Reworking a Small Helical Binder for a Bacterial Monooxygenase

The target is an antibiotic biosynthesis monooxygenase from Propionibacteriaceae, or perhaps one domain of it. Every structure and every outcome below is computed by a structure prediction model, not measured, and may not reflect real binding.

Target sequence: MSYQVIAQYRARPDTADQVAELLPRLAAASRTEAGCQAYTVNRDLEDTARFVIVETYRTAEDLATHRETEHFNEIAVGQIIPLLAHREVSAGQLDPV

Starting binder, 85 residues: SELFEKVKDWSPEDRELIIQYELYLLAKKAKSFEEFLEGLTGEQLEFLRRMLREGRARLYKGGKPYSEEEREQMLRDAERAIAAQ

The predicted pose of the binder on its target:
């Protein structure tokens, strides 16, 4: 079983490229976490201020750990969030099909 | 803070991320746990207590997380500080 996060970011028009540069750094750092099973960053081809991040963790507790890491605090909260106009995050447990 | 005001209308979870980040920065700058606690507002103390009770507050000192014993002492200290308000 795993725990999935889907984060939808909308950068401001003037910050979209900056967000696009920061997200790969956050993804690379997040993949080093023992509990992170996958971390993918997707940019909308038509609306280039929109990003979708798909994350997978072993457990909900590993997601909580992710949100307490230095890279989450320094990159996601300290640098990316100030550049966003909107942020929407959903999370849930994945069952095997 | 300025960041908190920017995101205050987002989700409750997003507001908690900002409070957590502010605590992260204060803990990183503090020379001691006593100095850290003295710098907190009442709202920040309440958030810290909740995070410590949940086992989720990963504060760093010199790049290392505090021990379980240190976290338990932090919880007792935070509860005393809240009670004194």
């Amino acid at each position: 079983m795993s725990y999935q996060v889907i984060a939808q970011y909308r950068a401001r028009p003037d910050t979209a490229d900056q967000v696009a540069e920061l997200l790969p750094r956050l993804a690379a750092a997040s993949r080093t976490e023992a509990g992170c099973q996958a971390y993918t960053v997707n940019r909308d081809l038509e609306d280039t201020a929109r990003f979708v991040i798909v994350e997978t963790y072993r457990t909900a507790e590993d997601l909580a750990t992710h949100r307490e890491t230095e890279h989450f605090n320094e990159i996601a909260v300290g640098q990316i969030i100030p550049l966003l106009a909107h942020r929407e995050v959903s999370a849930g447990q994945l069952d095997p099909v | 803070s300025e960041l908190f005001e920017k995101v205050k209308d987002w989700s409750p979870e997003d507001r908690e991320l900002i409070i957590q980040y502010e605590l992260y920065l204060l803990a990183k700058k503090a020379k001691s746990f006593e100095e850290f606690l003295e710098g907190l507002t009442g709202e920040q103390l309440e958030f810290l207590r909740r995070m410590l009770r949940e086992g989720r507050a990963r504060l760093y000192k010199g790049g290392k997380p505090y021990s379980e014993e240190e976290r338990e002492q932090m919880l007792r200290d935070a509860e005393r500080a809240i009670a004194a308000q």

In the predicted starting pose, the binder's helix 2 does much of the work. Its Tyr21 packs on the target's Asn73, Val77 and Gly78, and its Tyr24 lies against Glu70, Asn73 and Glu74. Two salt bridges flank them: the binder's Asp14 with the target's Arg87, and Lys28 with Glu74. In helix 1, Leu3 rests on Pro82. Trp10, in the loop that follows, covers Ile81, Leu84, His86 and Arg87. Farther along the chain, the loop residues Arg56 and Arg58 both meet the target's Glu68. The binder therefore faces a greasy patch at one end and a cluster of acids at the other.

The first mutant carries Leu3→Met + Tyr24→Arg. Leu3 packs on the target's Pro82, while Tyr24 packs on Glu70, Asn73 and Glu74 and hydrogen-bonds to Glu74. This mutant ranks far worse, and the incumbent stays. The model settles on no reliable pose, so new contacts can't be read. Arg24 could in principle pair with the acids, but it gives up an aromatic face; with two replacements, the blame can't be divided.

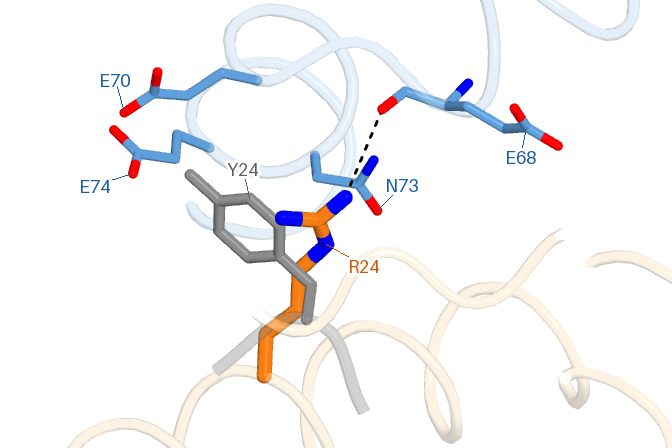
Close-up of Tyr24→Arg, with the old side chain in gray, the new one in orange and the target's Glu68, Glu70, Asn73 and Glu74 in blue. In every panel, a dashed line is a polar contact in that particular model; the description keeps to bonds found in a majority of the models.

Next comes Lys28→Tyr + Arg56→Lys. Lys28 forms a salt bridge with the target's Glu74, and Arg56 forms one with Glu68. Computed binding goes down by a large margin, and the incumbent is kept. The pose is again unreliable. Tyr28 has no positive charge to offer Glu74, a likely handicap, though the change at 56 may contribute.

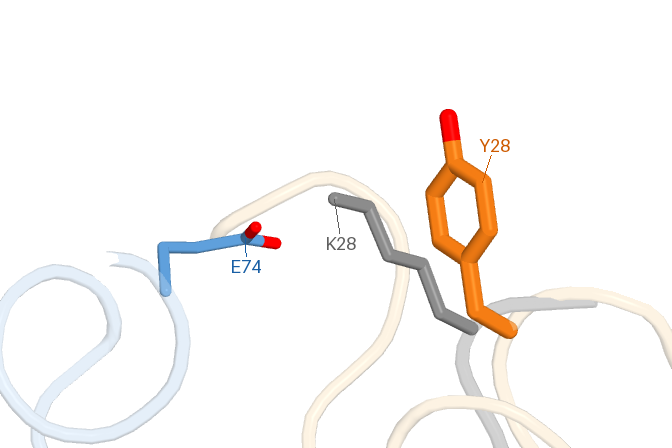
Close-up of Lys28→Tyr, laid onto the earlier design's pose, near the target's Glu74.

The third mutant is Ile18→Val + Arg58→Tyr. Ile18, on helix 2, only grazes the target's Val77 and Ile81; Arg58 packs on Glu68. It is expected to be a stronger binder and becomes the incumbent. Val18 still grazes Val77, and Tyr58 still packs on Glu68. An aromatic ring may simply fill this spot well, but the smaller Val18 could also be helping.

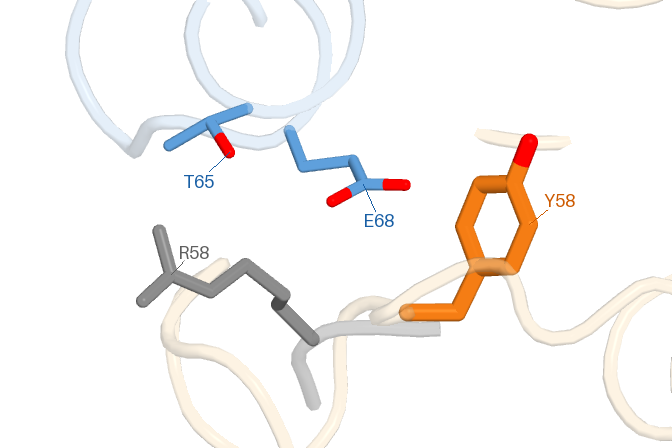
Close-up of Arg58→Tyr, with the target's Thr65 and Glu68.

From there, Val18→Phe + Arg56→Lys is tried. Val18 makes slight contact with the target's Val77, and Arg56 with Glu68. The mutant ranks far worse, so the incumbent remains. Phe18 now packs on Pro82, but the whole pose shifts: Leu3 loses Pro82, Lys6 loses its hydrogen bond to that residue's backbone, and Lys56 holds nothing steadily. The bulk of Phe18 probably displaces neighbors, although the change at 56 can't be excluded.

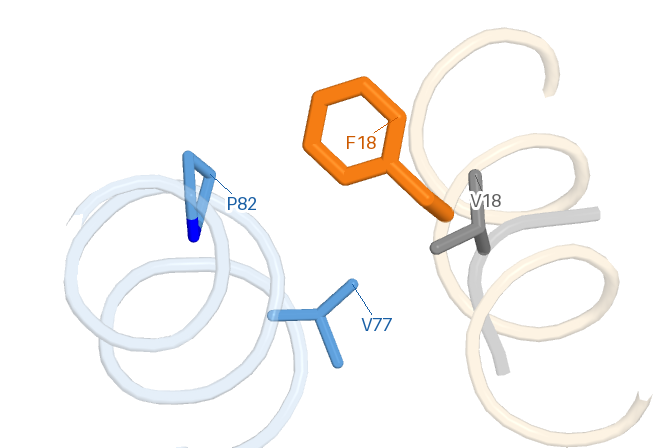
Close-up of Val18→Phe, with the target's Val77 and Pro82.

Asp14→Gly + Ala57→Ser touches both ends of the interface. Asp14 forms a salt bridge with the target's Arg87, and Ala57 lightly brushes Glu68. This one is expected to be a much weaker binder, and the incumbent holds. Gly14 touches nothing steadily, while the backbone of Ser57 gains a hydrogen bond to Glu68. The binder's Glu13 now pairs with Arg67 and Arg87, yet that doesn't rescue the ranking. Losing the acid at 14 is the likelier cause, and glycine may also loosen the helix.

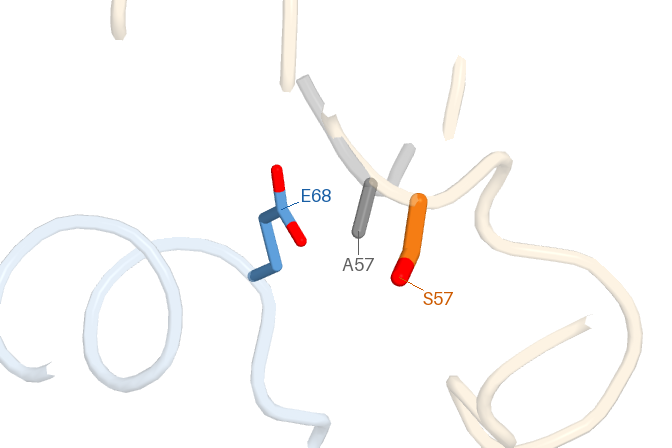
Close-up of Ala57→Ser, with the target's Glu68.

Trp10→Tyr + Asp77→Glu follows. Trp10 packs on the target's Ile81, Leu84 and Arg87; Asp77, on helix 5, touches nothing. Computed binding drops sharply, and the incumbent is unchanged. Tyr10 keeps Ile81 and hydrogen-bonds to its backbone, but loses Leu84 and Arg87, and Lys6 loses contacts too. The smaller ring probably covers too little, though the pairing leaves this short of proof.

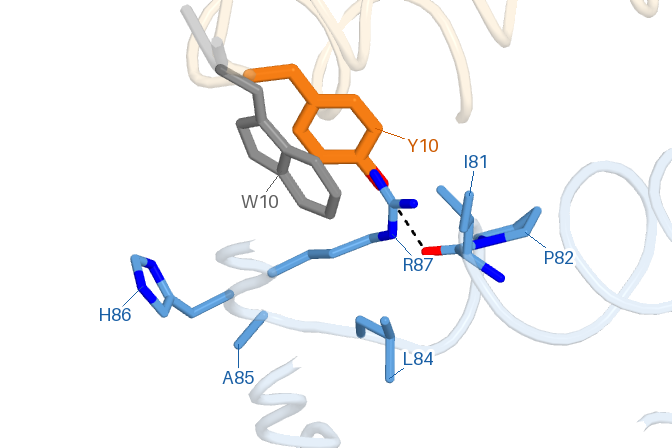
Close-up of Trp10→Tyr, with the target's Ile81, Pro82, Leu84, Ala85, His86 and Arg87.

Tyr21→Val stands alone. In the middle of helix 2, Tyr21 packs on the target's Asn73, Val77 and Gly78. The mutant ranks far worse, leaving the incumbent in place, and the predicted pose is too uncertain to read. Valine is greasy but much smaller and has no ring, so it probably leaves this central spot underfilled.

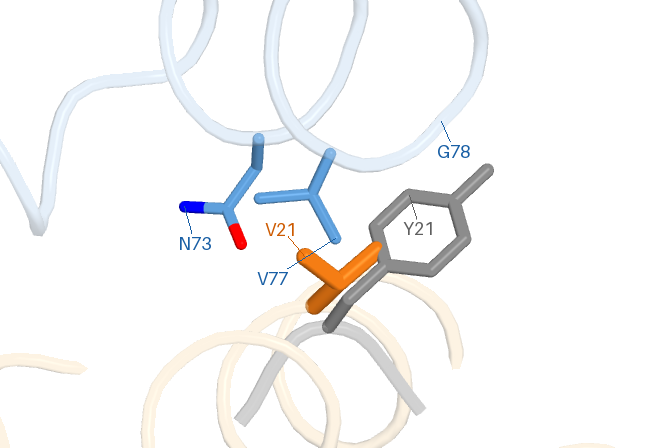
Close-up of Tyr21→Val, laid onto the earlier design's pose, with the target's Asn73, Val77 and Gly78.

Val7→Glu is another single replacement. Val7, on helix 1, merely grazes the target's Ile81. The mutant is expected to be a far weaker binder, and the incumbent stays. Glu7 touches nothing steadily, the pose shifts, and Lys6 loses Pro82, though Gln20 gains a hydrogen bond to Asn73. A charge probably sits poorly where a small greasy side chain was.

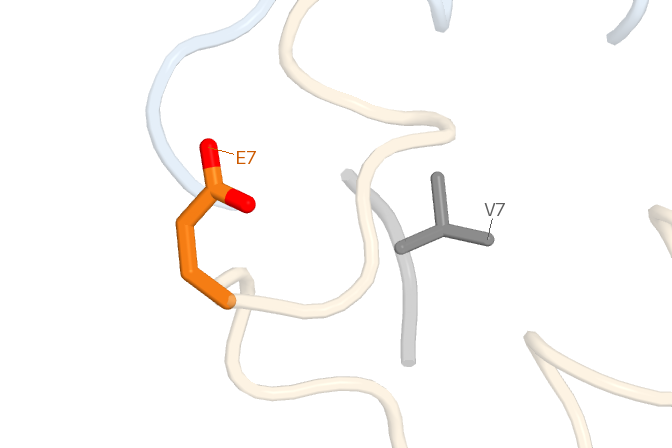
Close-up of Val7→Glu, with the old binder laid onto the new pose; no target residue is close enough to be drawn.

Gly39→Lys lies on helix 3, where Gly39 has no steady contact with the target. Its ranking is about level with the incumbent, which is retained. Lys39 doesn't reach the target either, which fits the flat result.

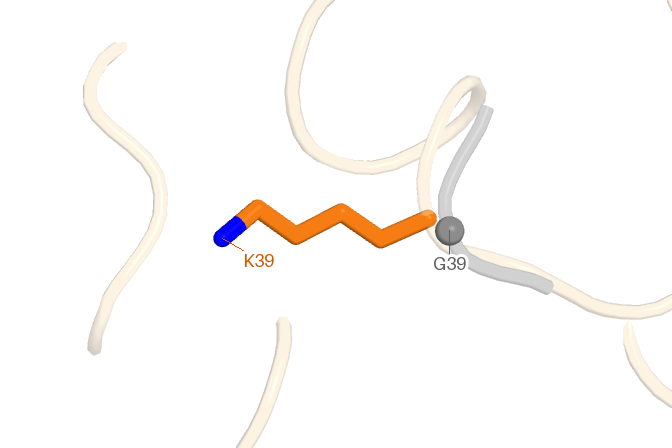
Close-up of Gly39→Lys; no target residue is close enough to be drawn.

Tyr24→Phe + Lys28→Arg makes two conservative changes. Tyr24 packs on the target's Glu70, Asn73 and Glu74 and hydrogen-bonds to Glu74; Lys28 has a salt bridge with Glu74. The mutant ranks worse, and the incumbent survives. Phe24 keeps the packing and Arg28 keeps the salt bridge, while Gln20 gains a hydrogen bond to Asn73. What disappears is Tyr24's hydrogen bond, since phenylalanine has no hydroxyl; that may explain the drop.

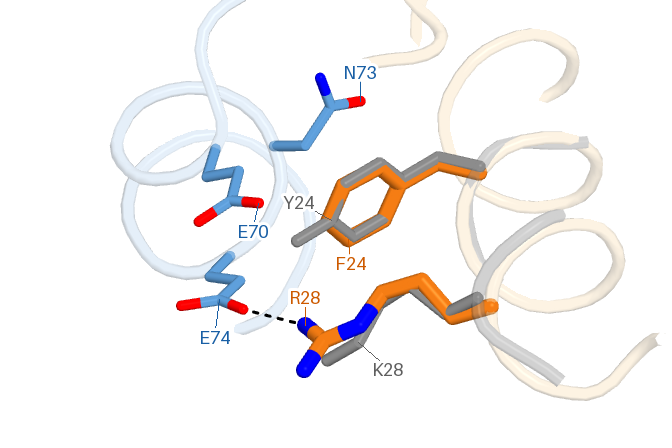
Close-up of Tyr24→Phe + Lys28→Arg, with the target's Glu70, Asn73 and Glu74.

Val7→Phe + Lys28→Ser returns to two familiar positions. Val7 grazes the target's Ile81, and Lys28 is paired with Glu74. Computed binding goes down heavily, so the incumbent carries on. No trustworthy pose emerges. Ser28 can't replace the lost charge, and Phe7 may be too bulky; either could be responsible.

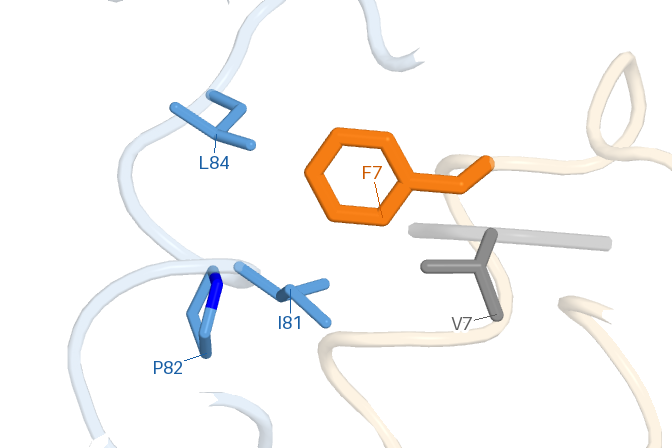
Close-up of Val7→Phe, with the target's Ile81, Pro82 and Leu84.

In Leu3→Ile + Tyr58→Lys, Leu3 starts out packed on the target's Pro82 and Tyr58 on Glu68. This mutant, too, ranks far worse, and the incumbent is kept. The model gives no dependable pose. Lys58 brings a charge that might suit Glu68 but loses the aromatic ring, while Ile3 changes the shape against Pro82. The two effects can't be separated.

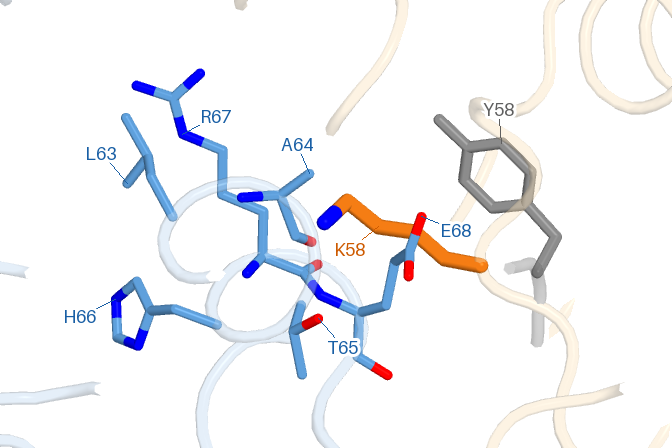
Close-up of Tyr58→Lys, laid onto the earlier design's pose, with the target's Leu63, Ala64, Thr65, His66, Arg67 and Glu68.

Met51→Arg changes a helix 4 residue that has no steady contact with the target. It is predicted to bind better and becomes the incumbent. Arg51 forms a salt bridge with Glu68, and Arg56 now packs on Ala64 and hydrogen-bonds to its backbone and to Thr65. A positive charge facing an acid is the probable gain.

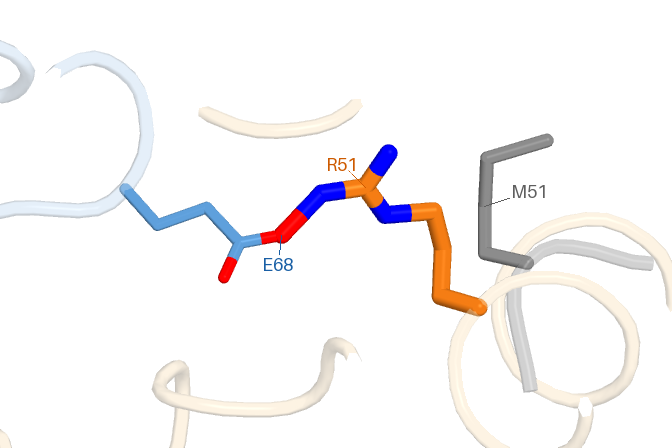
Close-up of Met51→Arg, with the target's Glu68.

Lys6→Trp + Arg56→Asn is built on that design. Lys6 packs on the target's Pro82 and hydrogen-bonds to the backbone of Leu84, despite the like charge of Arg12 nearby. Arg56 has salt bridges with Glu61 and Glu68, plus its contacts with Ala64 and Thr65. The mutant is expected to be a far weaker binder, and the incumbent stands. Trp6 packs on Pro82 and Leu84, but Asn56 retains only packing on Glu68. Uncharged asparagine can't form those salt bridges, one plausible cause among two.

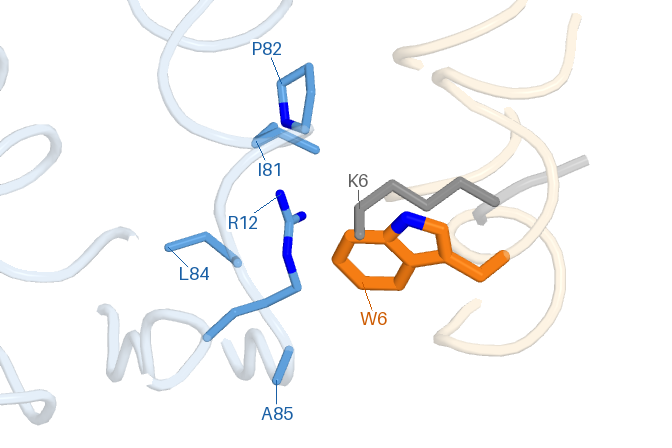
Close-up of Lys6→Trp in the paired mutant, with the target's Arg12, Ile81, Pro82, Leu84 and Ala85.

Lys6→Trp is then made alone, removing the same Lys6 contacts with Pro82 and Leu84. It still ranks far worse, and the incumbent is unmoved. Trp6 packs on Pro82 and Leu84, and Phe4 joins on Pro82, so extra greasy contact doesn't compensate. The bulk of tryptophan, or the lost backbone hydrogen bond, may be to blame. This replacement is enough by itself for a large predicted loss.

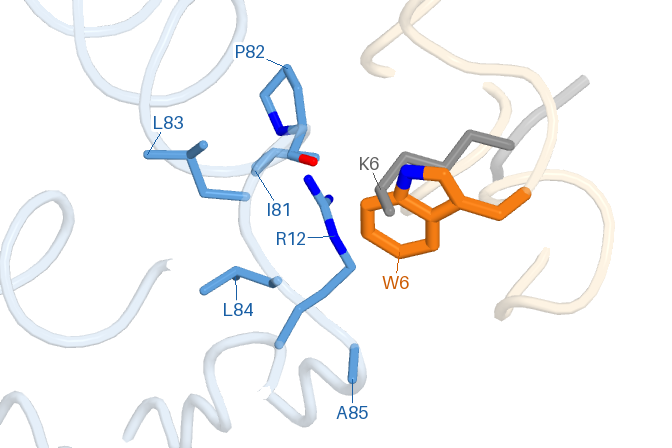
Close-up of Lys6→Trp as a single replacement, with the target's Arg12, Ile81, Pro82, Leu83, Leu84 and Ala85.

Glu54→Ala is on helix 4, and Glu54 has no steady target contact. The outcome is roughly even, and the incumbent stays. Ala54 touches nothing either, so little change is unsurprising.

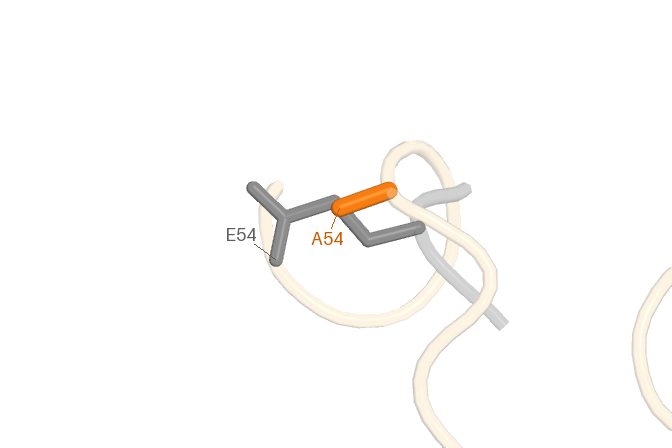
Close-up of Glu54→Ala; no target residue is close enough to be drawn.

Tyr24→Gln + Ala57→Asp revisits the acidic patch. Tyr24 has its packing and its hydrogen bond to the target's Glu74; Ala57 brushes Glu68. The mutant ranks worse, and the incumbent is kept. Gln24 only grazes Asn73, Asp57 touches nothing steadily, and Arg56 loses Ala64 and Thr65. Glutamine is polar but lacks the ring, and Asp57 adds a negative charge near acids; both may hurt.

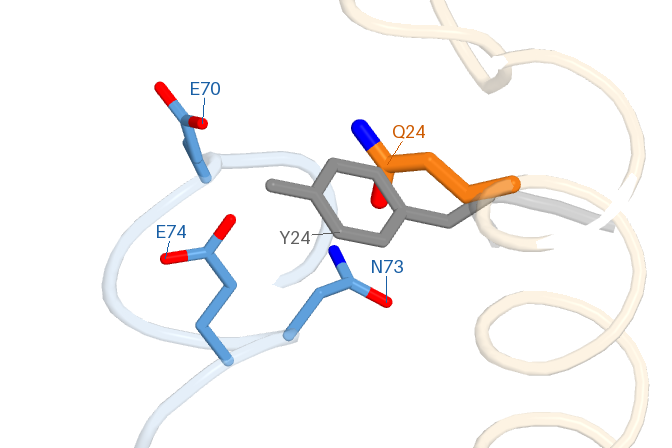
Close-up of Tyr24→Gln, with the target's Glu70, Asn73 and Glu74.

Leu26→Ile + Tyr58→Phe pairs a helix 2 residue that doesn't touch the target with Tyr58, which packs on Glu68. Computed binding goes up, and this mutant takes over as the incumbent. Phe58 still packs on Glu68. Tyr24 adds a hydrogen bond to Glu70, and Tyr60 gains packing on Glu70 and a hydrogen bond to the backbone of Glu68, while Arg56 gives up Ala64 and Thr65. The ring at 58 seems to matter more than its hydroxyl, though Ile26 may share the credit.

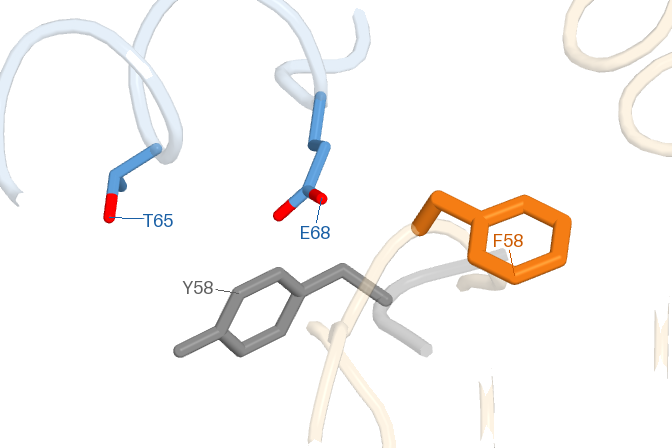
Close-up of Tyr58→Phe, with the target's Thr65 and Glu68.

That mutant is the overall best, and it ranks far better than the starting design. It differs from the start by Ile18→Val, Leu26→Ile, Met51→Arg and Arg58→Phe.

Final binder: SELFEKVKDWSPEDRELVIQYELYLIAKKAKSFEEFLEGLTGEQLEFLRRRLREGRAFLYKGGKPYSEEEREQMLRDAERAIAAQ

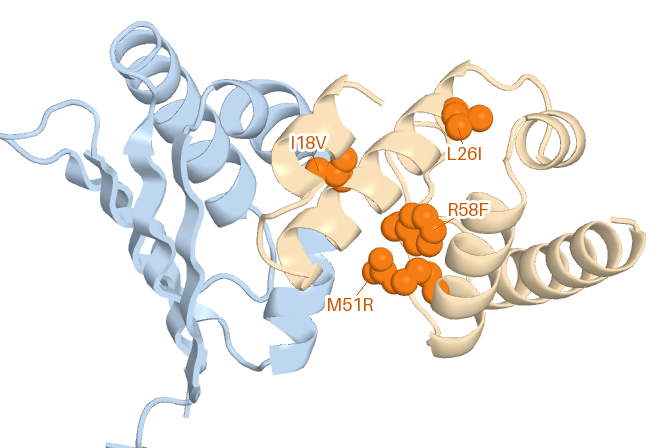
The whole final complex, with the target in pale blue, the binder in pale orange and the side chains that differ from the start as orange spheres.

What does this target want from a binder? The predictions favor large aromatics on helix 2: Tyr21 against Asn73, Val77 and Gly78, where valine alone is costly, and Tyr24 against Glu70, Asn73 and Glu74, where no substitute tried helps, though each came with a partner. Around the target's acids they favor positive charge, most clearly Arg51 facing Glu68, and probably Lys28 facing Glu74 and Arg56 facing Glu61 and Glu68. Position 58 is different: beside Glu68, an aromatic ring appears to serve better than a charge. Asp14 is a sensible match for Arg87.

At the greasy end, the predictions favor keeping Trp10 broad over Ile81 and Leu84, Leu3 on Pro82, and Lys6 as lysine. Val7 should stay small and uncharged, and position 18 probably small as well. The things to avoid are a charge at 7, tryptophan at 6 and a shrunken side chain at 21. The evidence at 3, 10, 14, 18, 28, 56 and 58 comes only from paired replacements, so those lessons remain tentative.